# Fitting a nanobody to a bacterial lipocalin-like protein

A lone tryptophan, set on a helix among strands and loops, marks this binding site on the lipocalin-like domain-containing protein of Roseiarcaceae bacterium H3SJ34-1. The site also includes several arginines and an acidic loop. All structures and outcomes described here came from computation and were never tested in the laboratory.

Target sequence, possibly a single domain: MGQDSSLRARFYGTWKLIGVDRMDPASGDKLGAGAVQTGFICYTDESRVMVLICRQEPDGSEPVFTSYAGSWHIEGDAVIHTVEMATRKPWVGTRQVRHFTFEGNRLILTPPTSHDFNHNKITQRSLTWEKVSQAR

Starting nanobody: QVQLVESGGGLVQAGGSLRLSCAASGSISDLYELGWYRQAPGKQREVVATSRSGGSINYADSVKGRFTISRDNDKNTVDLQMNNLKPEDTADYYCRAADLPDPDFPTYYWGQGTQVTVSS

Residues are numbered sequentially along each chain, without an antibody scheme. At the start, the binder's CDR3 ran past target W91 and the neighbouring strands to F117, while CDR2 and the framework met the acidic loop around target D59 and E62.

## 1. Y109N

Y109N lowered predicted affinity relative to the starting design. The CDR3 tyrosine had rested against target F117, a contact that a short, polar asparagine would struggle to keep. The variant could not be placed reliably, so that explanation remained an inference.

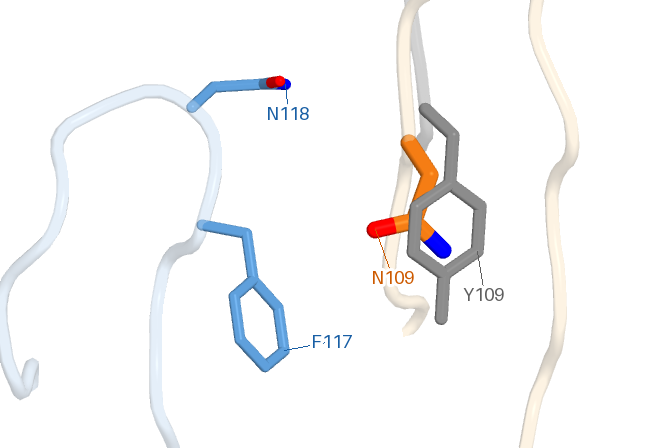
Y109N beside target F117 and N118, with the old side chain gray, the new one orange and target residues blue. Dashes in these pictures mark polar contacts in a single prediction; some don't hold up in repeat predictions, and the text doesn't count them.

## 2. R52W/N58K/F105M

R52W/N58K/F105M was predicted to be strongly deleterious. In CDR2, R52 had hydrogen-bonded to the backbone of target E62 and P63, and N58 had touched E62. In CDR3, F105 had lain against target R125. Tryptophan could hardly reproduce arginine's hydrogen bonding, but without a dependable structure no single mutation could be blamed.

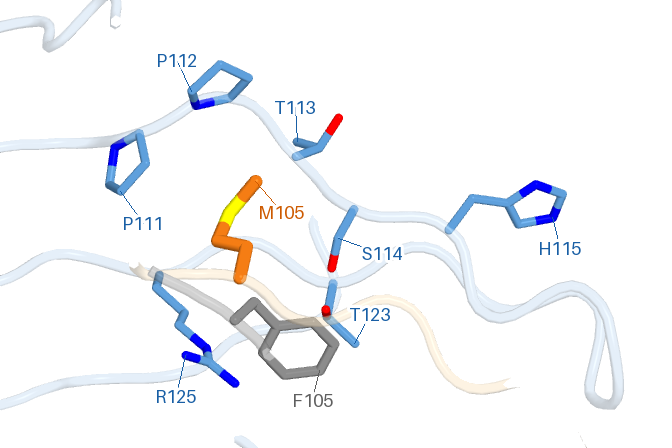
F105M among target P111, S114 and R125.

## 3. D99E/L100P/Y109I

Predicted affinity was far lower with D99E/L100P/Y109I. These CDR3 positions had supplied a salt bridge to target R88, packing on R88 and W91, and contact with F117, respectively. Binder L100 had also hydrogen-bonded to W91 through its backbone, which proline may have distorted. The variant's own contacts were uncertain.

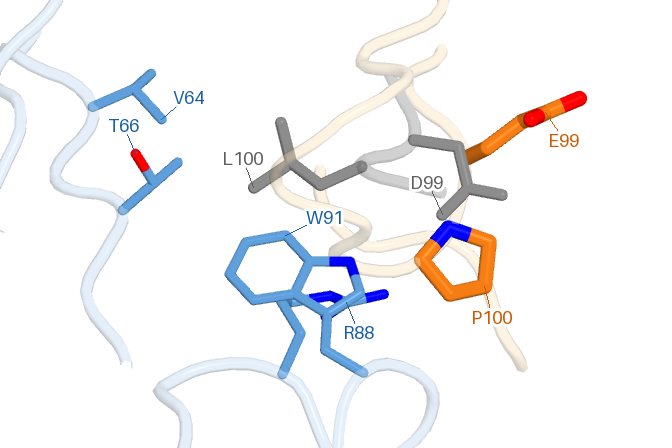
L100P and D99E near target R88 and W91, with the variant laid onto the earlier design's pose.

## 4. R96N

R96N was far inferior by the score, and no binding mode was clear. The arginine, at the base of CDR3, had only grazed target D59, so direct contacts did not explain the loss. It may have supported the loop's shape or offered favorable charge near the acidic patch.

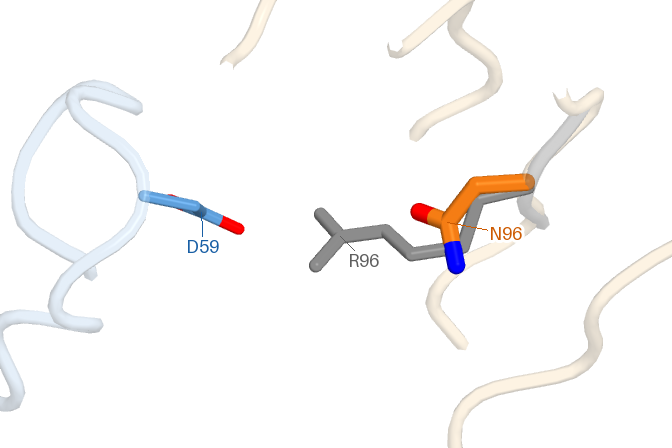
R96N near target D59, with the variant superposed on the earlier design's pose.

## 5. Y32Q/R52N/F105W

Y32Q/R52N/F105W sharply lowered predicted affinity. It removed the CDR1 ring that had met target V64 and R88, shortened the CDR2 side chain that had reached the acidic loop, and enlarged the CDR3 ring beside target R125. The complex was modelled too uncertainly to interpret, and the starting design remained the running best.

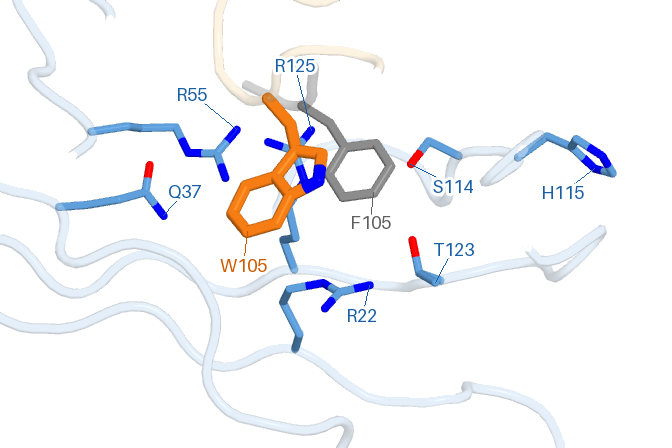
F105W among target R55, S114 and R125.

## 6. S53E

S53E raised predicted affinity and gave a new running best. The CDR2 serine had scarcely reached target R88, whereas glutamate lay against it and formed a salt bridge. Added length and negative charge probably suited this arginine together. Elsewhere, binder D104 gained a backbone hydrogen bond to target Q37.

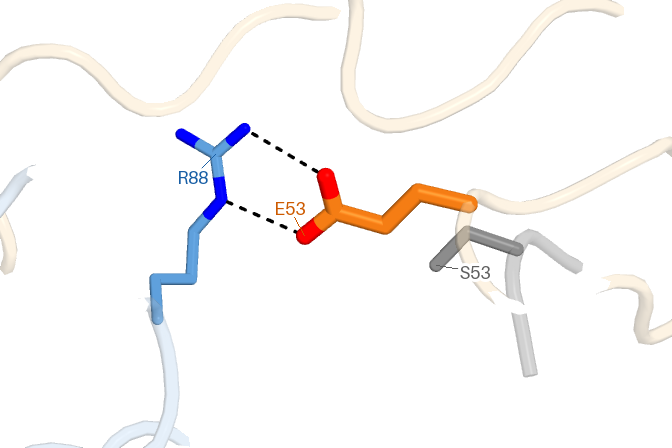
S53E beside target R88.

## 7. R52A/P106F/T107P

Against the new running best, R52A/P106F/T107P was far inferior by the score. Alanine removed the CDR2 group that had bonded to the target backbone. In CDR3, P106 had contacted target R55 and T107 had contacted F117, and shifting the proline could have reshaped that stretch. No trustworthy pose emerged to distinguish these effects.

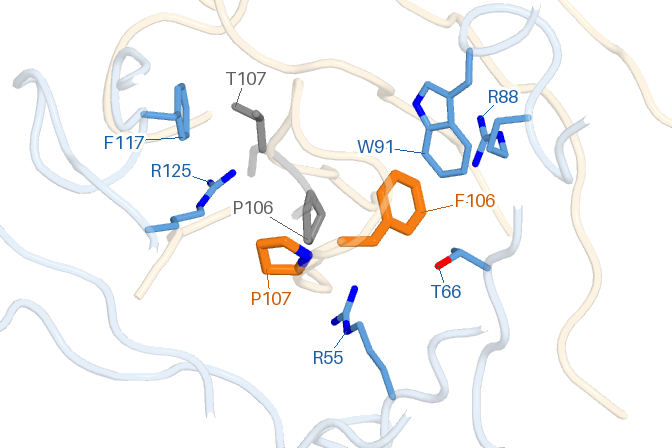
P106F and T107P near target R55 and F117.

## 8. L100F

L100F was predicted to be beneficial and was carried forward with S53E. Phenylalanine kept this CDR3 position's packing and backbone hydrogen bonds with target R88 and W91, and extended to V64. The broader nonpolar contact apparently outweighed the loss of binder D99's salt bridge to R88, R52's packing on E62 and D104's bond to Q37.

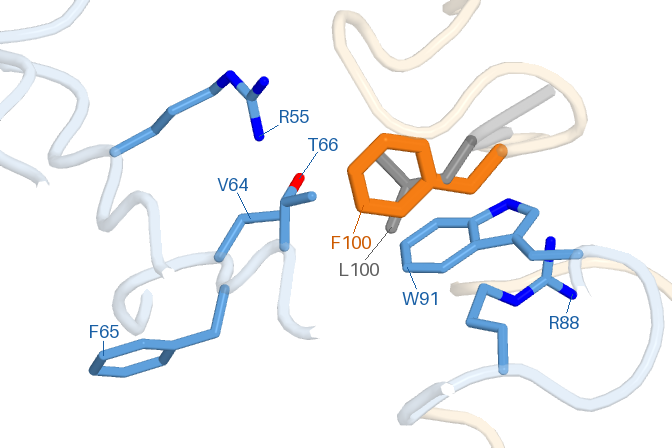
L100F among target V64, R88 and W91.

## 9. R52L/F100W/F105H

With R52L/F100W/F105H, predicted affinity was much lower. In CDR3, W100 additionally reached target R55 and T66, while H105 gave up R125 and hydrogen-bonded to the backbone of P112. Binder L52, however, made no lasting contact, and Y32, V47 and N58 each lost some packing. A loosened hold around the acidic loop was a plausible cause, though crowding by the tryptophan could also have contributed.

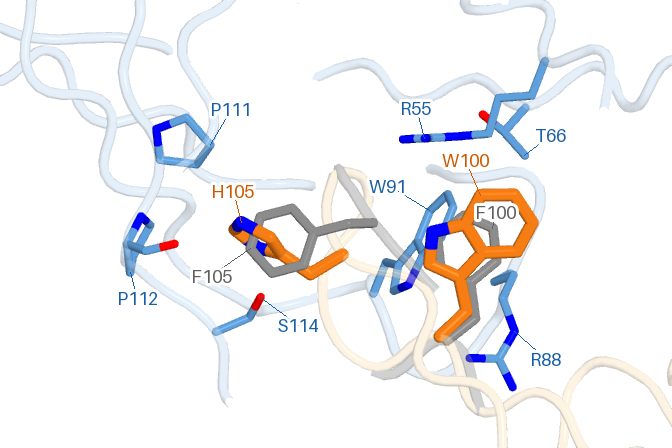
F100W and F105H with target R88, W91, P112 and S114.

## 10. R52D

On its own, R52D was predicted to be strongly deleterious. The hydrogen bonds from CDR2 to the backbone of target E62 and P63 disappeared. Aspartate's side chain cannot donate such bonds, and its charge was probably unwelcome beside E62. Binder F100 also lost target V64 and P103 lost its bond to T66, while new contacts with target E57 and L127 did not compensate.

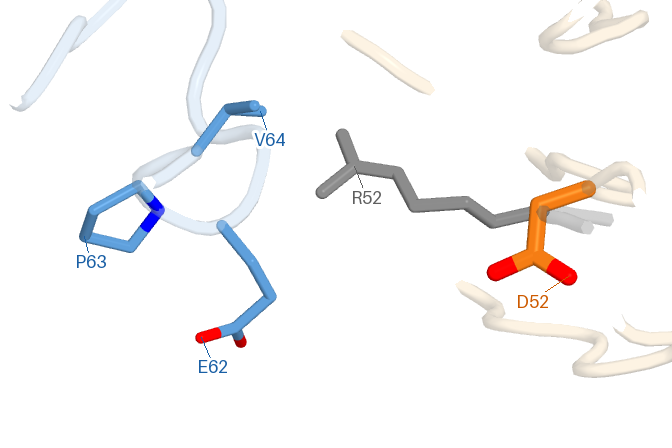
R52D beside target E62, P63 and V64.

## 11. D102N/F105Q/T107I

The CDR3 combination D102N/F105Q/T107I was superior by the score and joined the running best. Binder Q105 hydrogen-bonded to target S114 while staying against R125, I107 retained contact with F117, and the backbone of D104 gained a bond to R125. N102 surrendered the aspartate's salt bridge to target R98. The new hydrogen bonds may have repaid that loss, but no mutation could be credited individually.

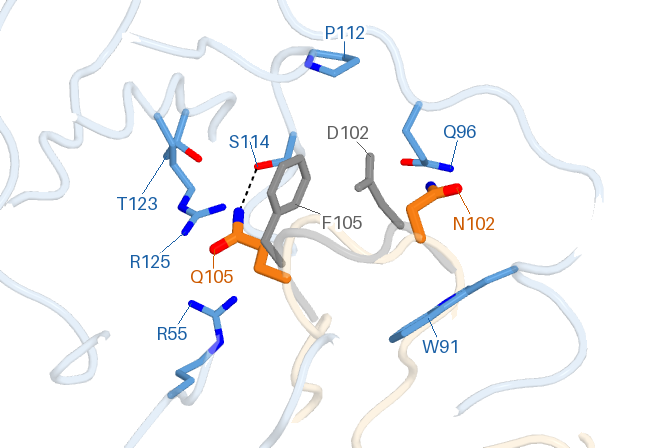
F105Q and D102N near target W91, S114 and R125.

## 12. P106V

Predicted affinity was lower after P106V. The CDR3 proline had sat against target R55, which valine only brushed. Binder D104 lost its backbone bond to R55, and Q105 exchanged its contacts with S114 and R125 for a bond to target H115. Although binder R96 gained a salt bridge to D59, the result suggested that proline helped position its neighbours.

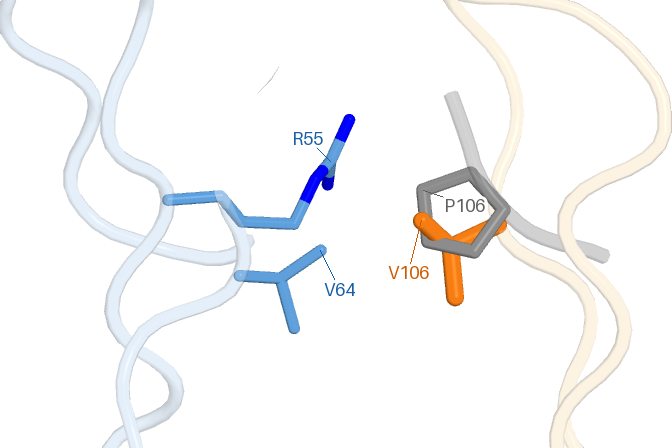
P106V beside target R55 and V64.

## 13. P103L

P103L proved far inferior by the score. Leucine kept this CDR3 position's backbone bond to target T66 and its contacts with Y68 and W91, and it reached V51 and S67 instead of Q96. Despite some gains elsewhere, binder F100 no longer packed against W91, and D104 lost its salt bridge to R98 and its bond to R125. The larger, more flexible residue seemed to fit at the expense of the surrounding loop.

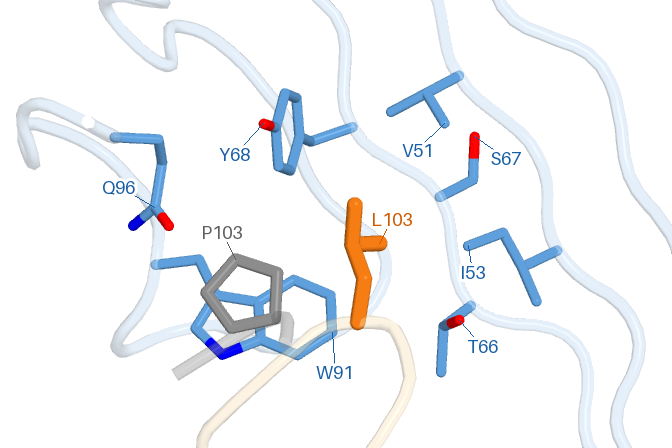
P103L among target V51, T66, Y68 and W91.

## 14. Y109K

Y109K was predicted to be about neutral and was not retained. Lysine gave up the packing on target F117 and only skimmed N118, so the CDR3 ring appeared dispensable in this design. Lost packing alone was therefore a doubtful explanation for Y109N. Side-chain length or the intervening mutations may have made the difference.

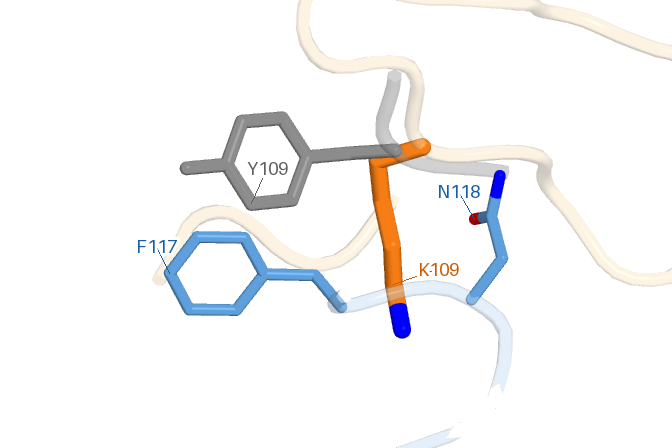
Y109K near target F117 and N118.

## 15. P101W/N102M/Y108N

P101W/N102M/Y108N brought much lower predicted affinity and left the binder's placement uncertain. These CDR3 residues had touched the target only lightly, P101 and N102 near W91, and Y108 near E57, V64 and N118. Those contacts did not account for the drop, which may have reflected a change in loop conformation.

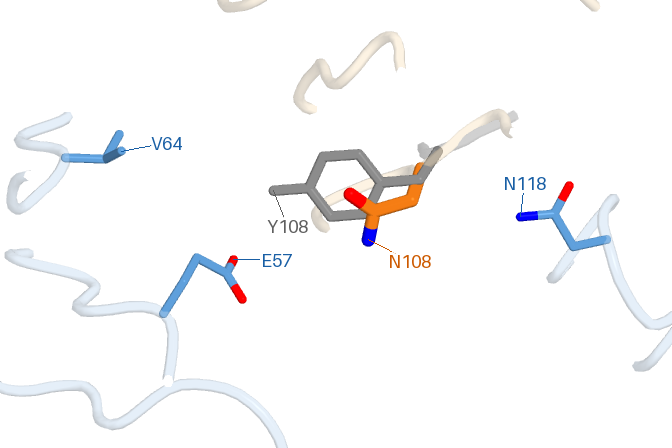
Y108N near target E57, V64 and N118.

## 16. E53D/F100L/Q105T

The prediction for E53D/F100L/Q105T was strongly deleterious. Each smaller side chain gave something up: D53 in CDR2 kept the salt bridge to target R88 without the packing, L100 lost target V64, and T105 lost the hydrogen bond to S114 and contact with R125. Binder D99 regained its salt bridge to R88, but this was not enough. The direction agreed with trial 8, although each mutation's share was unknown.

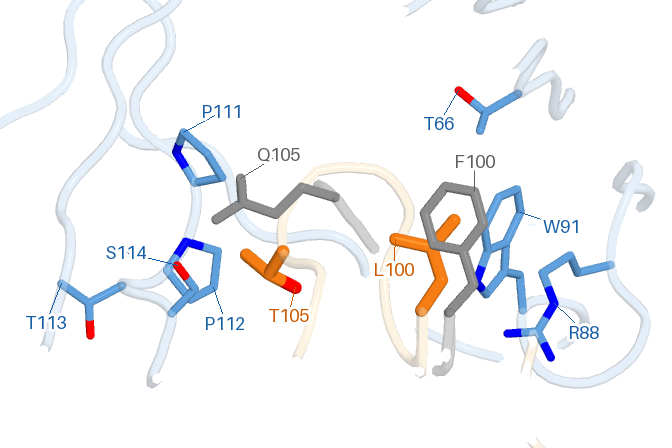
F100L and Q105T with target R88, W91 and S114.

## 17. Y32W/D99S/P106Y

By the score, Y32W/D99S/P106Y was inferior to the running best. W32 in CDR1 still met target V64 and R88. In CDR3, Y106 met R55 and V64, while S99 made no stable contact. Binder D30 lost its backbone bond to R88, and E53 lost its packing there. As with P106V, the bond from binder D104 to target R55 vanished, again hinting at a structural role for the proline.

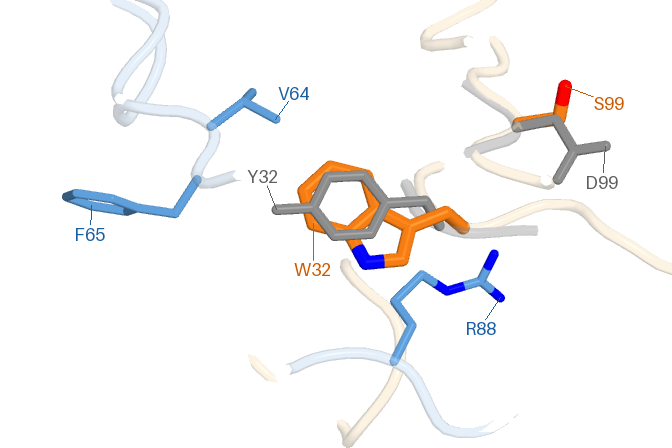
Y32W and D99S near target V64, F65 and R88.

## What the target favors

The best design carried S53E/L100F/D102N/F105Q/T107I. Its predicted affinity was far higher than that of the start, and its interface was modelled with confidence.

Final nanobody: QVQLVESGGGLVQAGGSLRLSCAASGSISDLYELGWYRQAPGKQREVVATSREGGSINYADSVKGRFTISRDNDKNTVDLQMNNLKPEDTADYYCRAADFPNPDQPIYYWGQGTQVTVSS

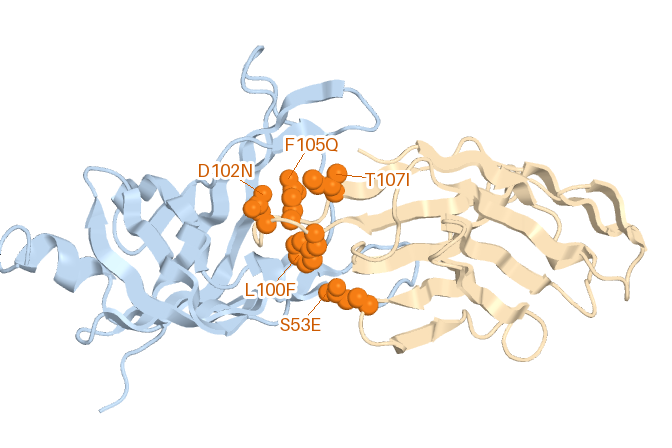
The final complex, with the target pale blue, the binder pale orange and side chains that differ from the start as orange spheres.

Around target R88, W91 and V64, the predictions favored glutamate at binder position 53, long enough to pack as well as pair charges, and phenylalanine at 100. At the acidic loop they favored arginine at 52 as a hydrogen-bond donor to the target backbone, accompanied by framework contacts from Y37 and V47.

In CDR3, the preferred design kept prolines at 103 and 106, which probably held D104 toward target R55, R98 and R125. A neutral asparagine at 102, a hydrogen-bonding glutamine at 105 and a nonpolar isoleucine at 107 were favored as a set. Position 109 tolerated lysine, though asparagine had fared worse in the starting design.

The predictions argued against an acid at binder position 52, asparagine in place of R96, and replacement of P103 or P106. Larger side chains that reached more of the target were no guarantee of higher predicted affinity, particularly when the hydrogen bonds of binder R52 or D104 to the acidic loop or the target's arginines were lost.